The chemical problem at this site was how to cover exposed hydrocarbon and aromatic side chains on a small helical protein while accommodating the polar loops and charged groups around them. The target was an antitoxin Xre/MbcA/ParS-like toxin-binding domain-containing protein from Zhongshania, and the binder was a nanobody. All structures were modelled, and every effect on binding came from calculation rather than experiment.

Target sequence: MTEQELISVAEFCGLDLCEISYTRVINAAYQLMDEDIGATQIWLTTAVSLFNEATPALHAKTKAGVDDVLTLIGRIEHGIFS

Starting nanobody: EVQLVESGGGLVQAGGSLRLSCAASGRTSGILVMGWFRQAPGKERTFVARILWFGNKAYYADSVKGRFTISRDNAKNTVYLQMNSLKPEDTAIYYCAAMVDDPEKGLADYWGQGTQVTVSS

Predicted starting complex, target first:
């Protein structure tokens, strides 16, 4: 992910890149969306029921929320079905 | 909340092709991943393929790479498995699965009832 692409996603999502944890979330979502910037922006700003209808971007504004979003991405990516 | 119905199974000769379909109904807005697993007689259920419901990223078991293709049609809430160059080893019940974001249950998995694929030599 280029620096310009990272800035574009962060601005779309209302995330402050001074927070290193947001870079982790954006990069993880970018890889999940097969390096599609538009899909990354949409996914990060679409409400998720697991987060009580918060978006992943909004949920990631806490440390626990960052961990929750990264965990969700990991489960989706690795296809861990029970 | 989500019901999955597989179709397209049957009997086919080795080297032949089949296309499986799995239609999702009910509370489909939360679908995150759909995929296929298979279970041969006396064996454990094993992963075949999955596709992310957003984007087009797909994953395959090594045993089916190059022969099977997973795809989706979001408008129809349907996932497909195109199976080419079928071998007797592909004989199994094929199950559709969905990973769903459920507001009451959290991240939940749903399974279809399966469709039989039999590949004769």
């Amino acid at each position: 992910m280029t620096e310009q692409e990272l800035i574009s996603v962060a601005e779309f999502c209302g995330l402050d890149l001074c927070e290193i944890s947001y870079t982790r979330v954006i990069n993880a979502a970018y890889q999940l969306m097969d390096e599609d910037i538009g899909a990354t922006q949409i996914w990060l700003t679409t409400a998720v029921s697991l987060f009580n209808e918060a978006t992943p971007a909004l949920h990631a504004k806490t440390k626990a929320g960052v961990d929750d979003v990264l965990t969700l991405i990991g489960r989706i990516e690795h296809g861990i079905f029970s | 909340e989500v019901q999955l119905v597989e179709s397209g199974g049957g009997l086919v000769q080795a080297g032949g092709s089949l296309r499986l379909s799995c239609a999702a109904s009910g509370r489909t807005s939360g679908i995150l991943v759909m995929g296929w697993f298979r279970q041969a007689p006396g064996k454990e259920r094993t992963f075949v393929a999955r596709i992310l419901w957003f984007g087009n990223k797909a994953y395959y078991a090594d045993s089916v790479k190059g022969r099977f293709t997973i795809s989706r049609d979001n408008a129809k809430n349907t996932v497909y498995l195109q199976m080419n160059s079928l071998k007797p080893e592909d004989t199994a019940i094929y199950y559709c699965a969905a990973m769903v974001d459920d507001p009451e249950k959290g991240l939940a998995d749903y399974w279809g009832q399966g469709t039989q694929v039999t590949v004769s030599s």

Numbering ran sequentially along each chain, without antibody conventions. Each mutant was built from and compared with the template, the best design up to that point.

A58T/D101S/P103A altered the binder's Ala58 in CDR2, which had no consistent contact, and Asp101 and Pro103 in CDR3. Asp101 had hydrogen-bonded to the backbone of target Ser49 and Leu50, while Pro103 rested against Ser49. The mutant was predicted to perform on a par with the template. Thr58 stayed clear, Ser101 touched target Leu50, and Ala103 met Asn52 and formed a backbone hydrogen bond with Ser49. The salt bridge from binder Lys57 to target Glu77 disappeared, so gains and losses may have cancelled.

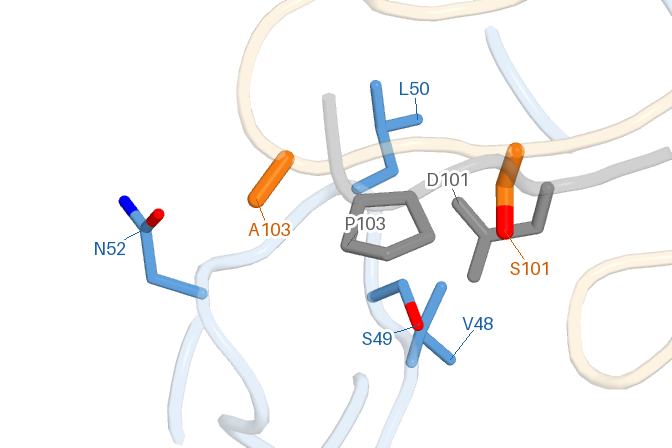
D101S and P103A beside target Val48, Ser49, Leu50 and Asn52, with old side chains gray, new ones orange and target residues blue. The close-ups each come from a single predicted structure, whose polar contacts are dashed; the description keeps to bonds found in a majority of the models.

L52I moved the branch point of a CDR2 leucine that lay against target Leu32 and Ile76. By prediction, the mutant may well bind as tightly as the template. Isoleucine kept the same partners, and binder Trp111 reached target Phe81. In this pose, either isomer seemed to serve.

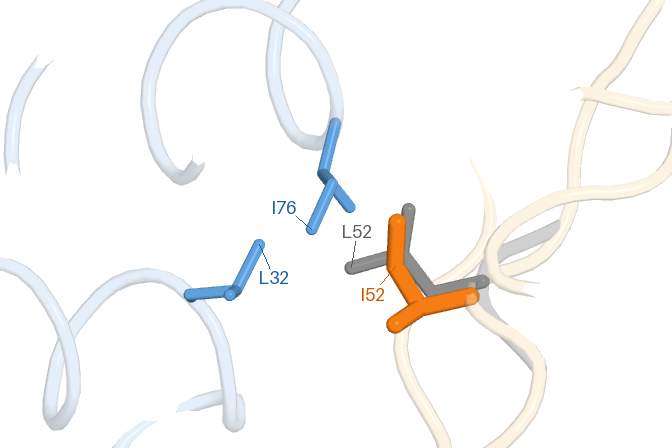
L52I with target Leu32 and Ile76.

P103V removed the CDR3 proline ring next to target Ser49. Modelled engagement likely remained steady. Valine only grazed target Ser49 and Glu53, suggesting that the ring had contributed little.

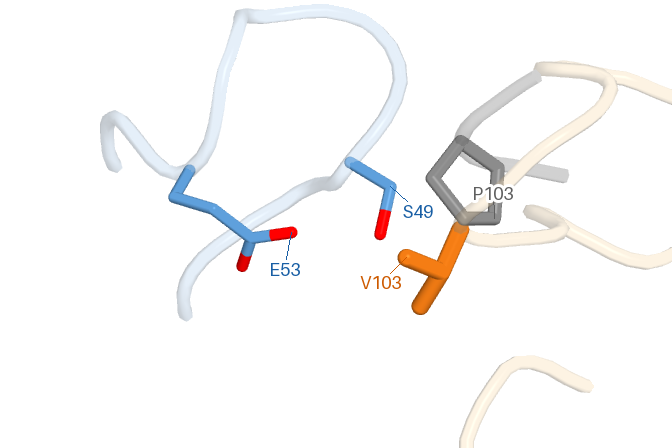
P103V with target Ser49 and Glu53.

D109N neutralized a CDR3 aspartate that touched target Phe81 and hydrogen-bonded to Ser82. Predicted binding paralleled the template's. Asparagine merely brushed target Ile80, and binder Asp101 lost its close contact with target Leu50. The hydrogen bonds to Ser82 seemed dispensable, perhaps because water could replace them.

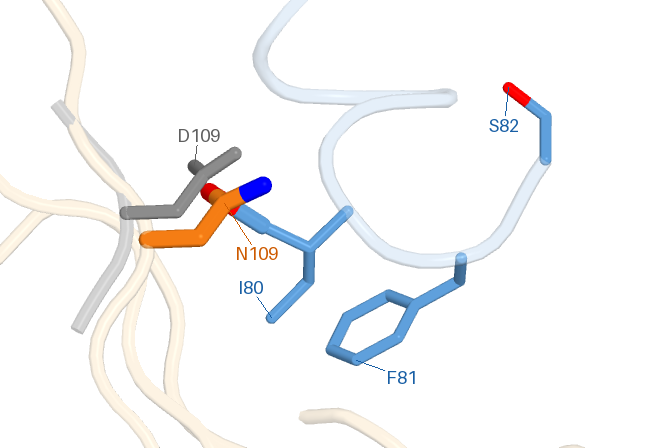
D109N with target Ile80, Phe81 and Ser82.

F54V/P103V/D109N, still on the starting design, combined the previous two mutations with a smaller residue at CDR2 Phe54, whose ring had lain against target Met33 and Trp43. Predicted affinity was higher, and this mutant became the template. The pose shifted: Val54 settled against target Ile42, Trp43 and Thr46, Asn109 met Ile80, and Val103 skimmed Ser49. Binder Phe47 and Arg50 gained contact with target Phe81, while Arg50 gave up its bond to the Glu77 backbone. The other two mutations had been neutral singly, which pointed toward F54V, although a joint effect remained possible.

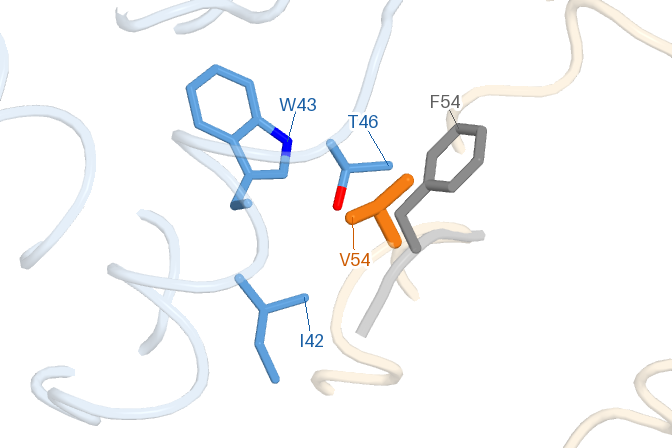
F54V with target Ile42, Trp43 and Thr46, the old binder overlaid on the new pose.

L107V shortened a CDR3 leucine that touched target Leu72 and Arg75. The mutant was predicted to perform better than the template and replaced it. Valine retained only Arg75, which binder Met99 now also contacted. Less bulk may have let CDR3 settle more comfortably against this helix.

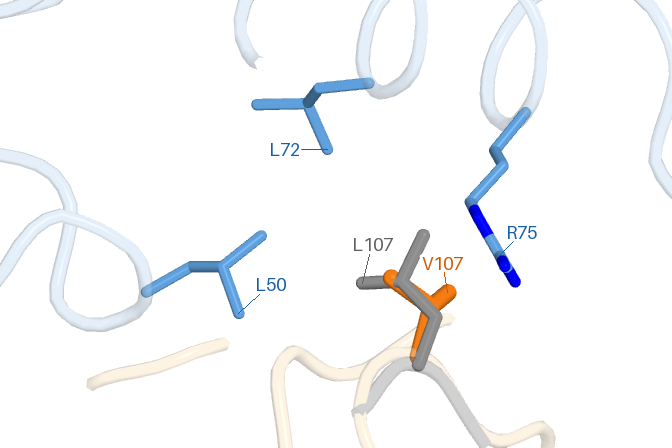
L107V with target Leu50, Leu72 and Arg75.

D101S, now alone, changed the CDR3 aspartate that touched target Ser49 and Leu50 and bonded to the Leu50 backbone. The calculation suggested that it may well bind more tightly than the template, and it was carried forward. Serine kept both the Leu50 contact and the hydrogen bond. A neutral hydroxyl probably cost less to strip of water than a carboxylate, though no benefit had shown in the first mutant, with its different background and accompanying mutations.

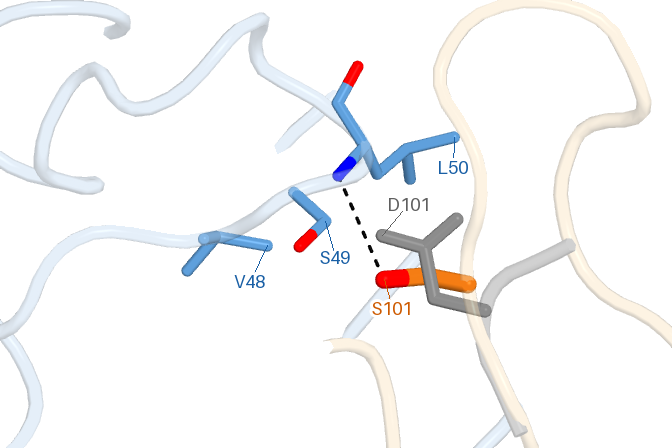
D101S with target Val48, Ser49 and Leu50.

L52R put a long, charged side chain in place of the CDR2 leucine touching target Leu32. Modelled engagement likely faded, and by a large margin. Arginine bonded to the backbone of target Leu32 and touched Ile76, but binder Val54 lost target Ile42 and Thr46, and binder Arg50 returned to the Glu77 backbone. The new hydrogen bond apparently could not pay for a charge among nonpolar groups and a disturbed CDR2.

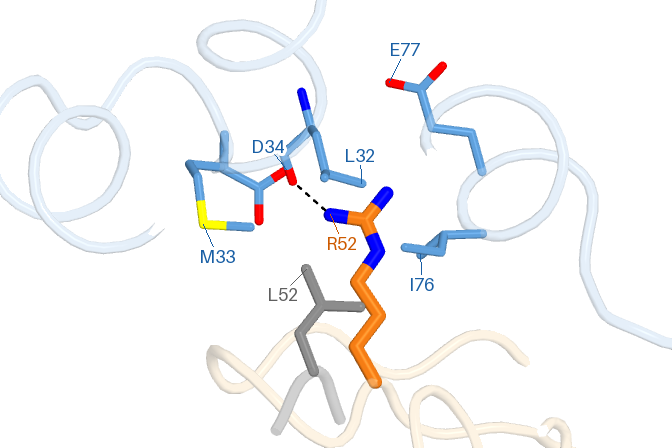
L52R with target Leu32, Met33, Asp34, Ile76 and Glu77.

L52I revisited the same leucine, whose only partner in the current template was target Leu32. Its predicted binding outperformed the template's, and it became the new template. Isoleucine reached target Leu32, Met33 and Ile76, while the binder's own Leu32 met target Leu72. Since this mutation had been neutral earlier, its branching probably suited the shifted pose in particular.

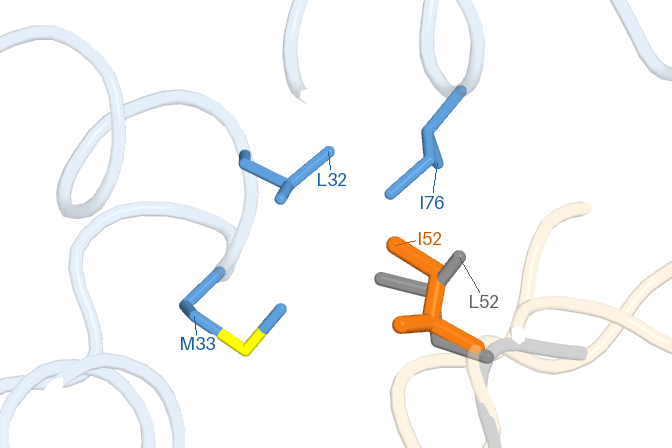
L52I with target Leu32, Met33 and Ile76.

K105R exchanged a CDR3 lysine that had no lasting contact with the target. Predicted affinity was similar to the template's. Arginine found no partner either, consistent with a position outside the interface.

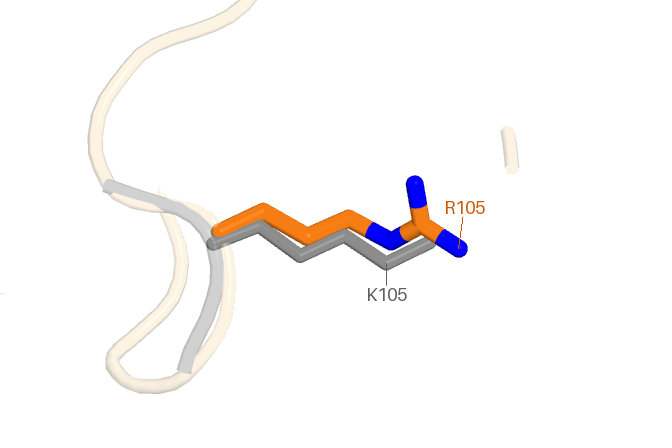
K105R, with no target residue near enough to be drawn.

V33T/I52L/V103P added a hydroxyl at CDR1 Val33, which touched target Ile76 and Phe81, and restored the original residues at Ile52, against target Leu32, Met33 and Ile76, and Val103, loosely beside the Ser49 loop. The mutant was predicted to perform worse than the template. Both Thr33 and Leu52 lost target Ile76, Pro103 rested on Ser49, and binder Lys57 lost its close contact with target Asp36. Thinner nonpolar cover over Ile76 was a plausible cause, but the effect of V33T could not be separated from the reversions.

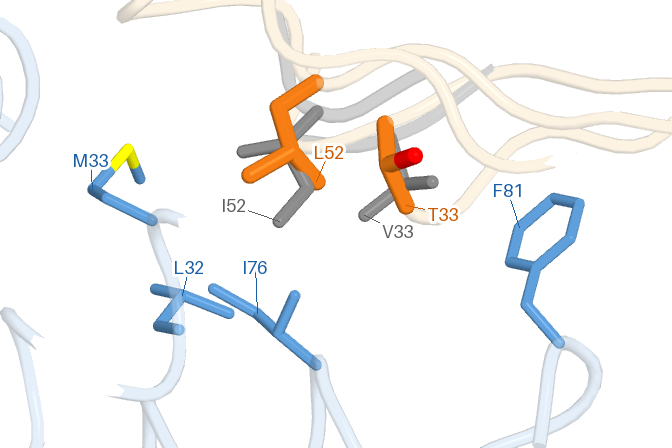
I52L and V33T with target Leu32, Met33, Ile76 and Phe81.

V33P placed a ring at the same CDR1 valine, between target Ile76 and Phe81. By prediction, it may well bind less tightly than the template. Proline kept both partners, while binder Ser101 traded its bond to the target Leu50 backbone for one to Ser49. The local contacts did not explain the decline; proline may have constrained the backbone unfavorably.

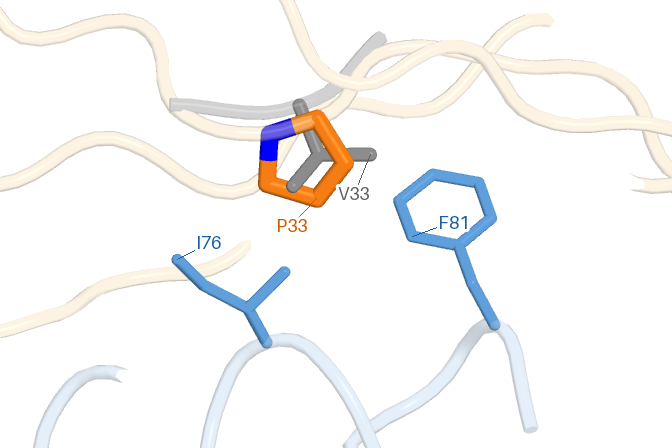
V33P with target Ile76 and Phe81.

V54F restored the aromatic ring where the CDR2 valine met target Ile42, Trp43 and Thr46. Modelled engagement likely fell away sharply. Phenylalanine kept Trp43 and Thr46 but lost Ile42, and binder Leu32 left target Leu72. This isolated reversion showed that position 54 mattered, presumably because only a compact side chain could seat fully there.

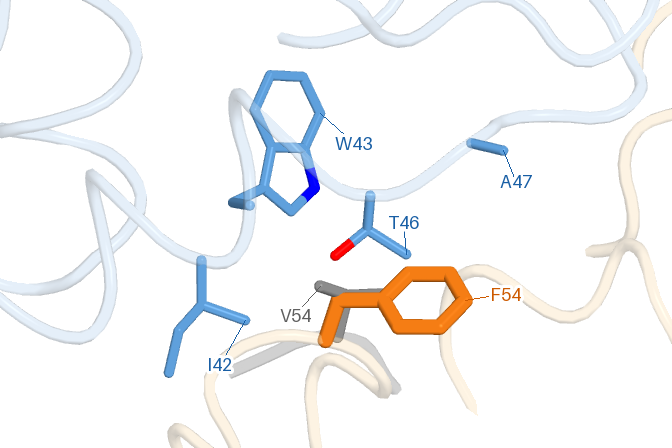
V54F with target Ile42, Trp43, Thr46 and Ala47.

V33I added one carbon to the CDR1 valine touching target Ile76 and Phe81. Predicted binding underperformed the template's. Isoleucine held the same partners, but binder Ser101 lost its bond to the target Leu50 backbone. Together with the proline and threonine mutants, this suggested a space closely matched to valine.

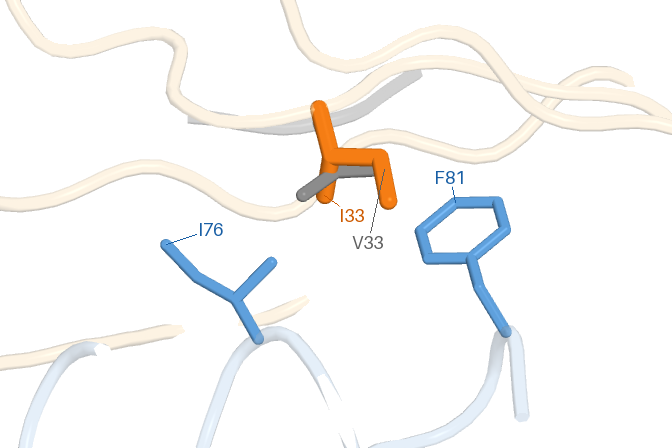
V33I with target Ile76 and Phe81.

V103A trimmed the CDR3 valine that grazed target Ser49, Leu50 and Asn52. Predicted affinity was similar, and the template was kept. Alanine touched Asn52 and made a backbone hydrogen bond with Ser49, while binder Val107 reached target Leu50. With proline, valine and alanine all tolerated, this position appeared peripheral.

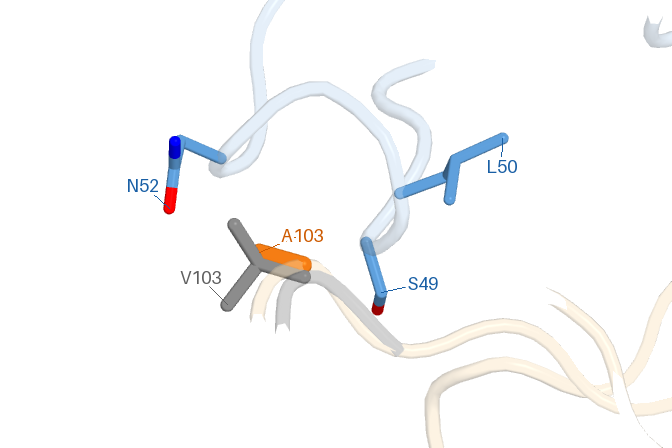
V103A with target Ser49, Leu50 and Asn52.

L32V shortened the binder's CDR1 leucine, which lay against target Leu72. The mutant was predicted to perform about as well as the template. Valine touched target Ile76 instead, binder Phe47 and Tyr59 reached target Ser82, and binder Arg50 bonded to the Phe81 backbone. One nonpolar contact seemed to substitute for another, with no net gain from the additions.

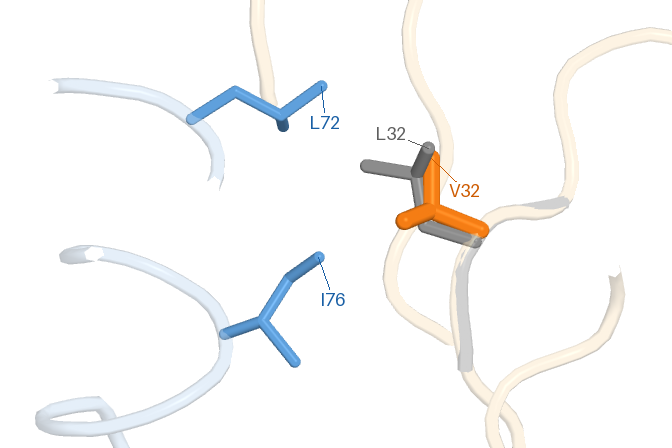
L32V with target Leu72 and Ile76.

V107A cut back the CDR3 valine resting on target Arg75. The calculation suggested that it may well bind as tightly as the template. Alanine's backbone hydrogen-bonded to Arg75, binder Leu32 lost target Leu72, and binder Ser101 switched its bond from target Leu50 to Ser49. Avoiding leucine's bulk seemed to matter more here than the choice between small residues.

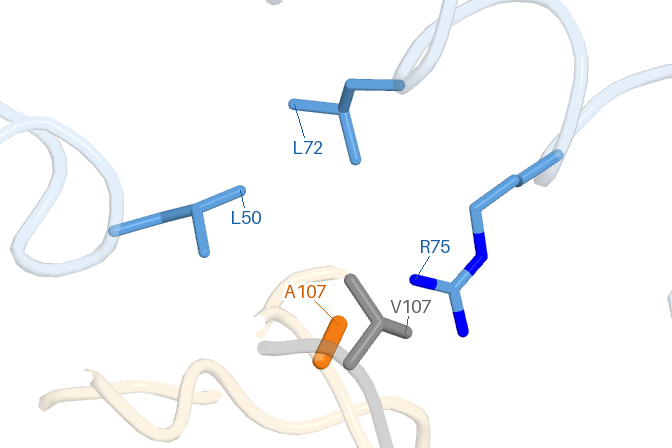
V107A with target Leu50, Leu72 and Arg75.

The best design overall carried L52I/F54V/D101S/P103V/L107V/D109N. It was predicted to bind far better than the starting nanobody, with a confidently modelled interface.

Final nanobody: EVQLVESGGGLVQAGGSLRLSCAASGRTSGILVMGWFRQAPGKERTFVARIIWVGNKAYYADSVKGRFTISRDNAKNTVYLQMNSLKPEDTAIYYCAAMVSDVEKGVANYWGQGTQVTVSS

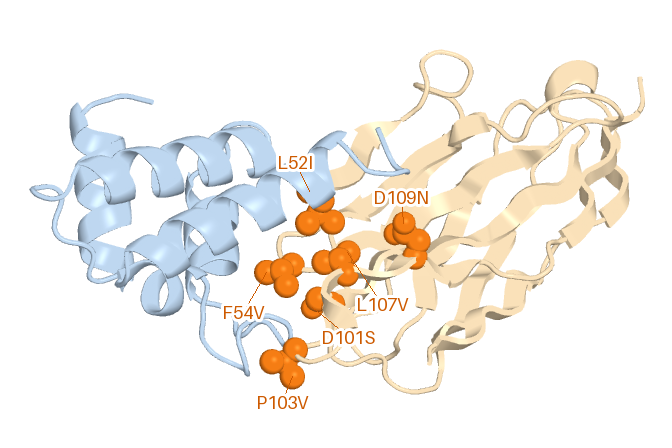
The whole final complex, with the target pale blue, the binder pale orange and side chains that differ from the start as orange spheres.

The predictions favored a mostly nonpolar interface in which fit counted for more than size. Target Phe81 was surrounded by binder Val33, Phe37, Phe47, Arg50, Ala97 and Met99, and target Ile80 by binder Phe37, Asn109 and Trp111, although most of these positions were never varied. The clearest preferences were for compact, branched side chains: valine at binder position 33 against target Ile76 and Phe81, isoleucine at 52 against Leu32, Met33 and Ile76, and valine at 54 against Ile42, Trp43 and Thr46. In CDR3, the models favored neutral serine at 101 beside the target Leu50 backbone and valine or alanine at 107 beside Arg75. Binder Lys57 supplied a salt bridge to target Asp36, while binder positions 32, 103 and 105 tolerated the changes tried. The predictions argued most strongly against a charged arginine at 52 and an aromatic ring at 54, and also against proline or extra bulk at 33.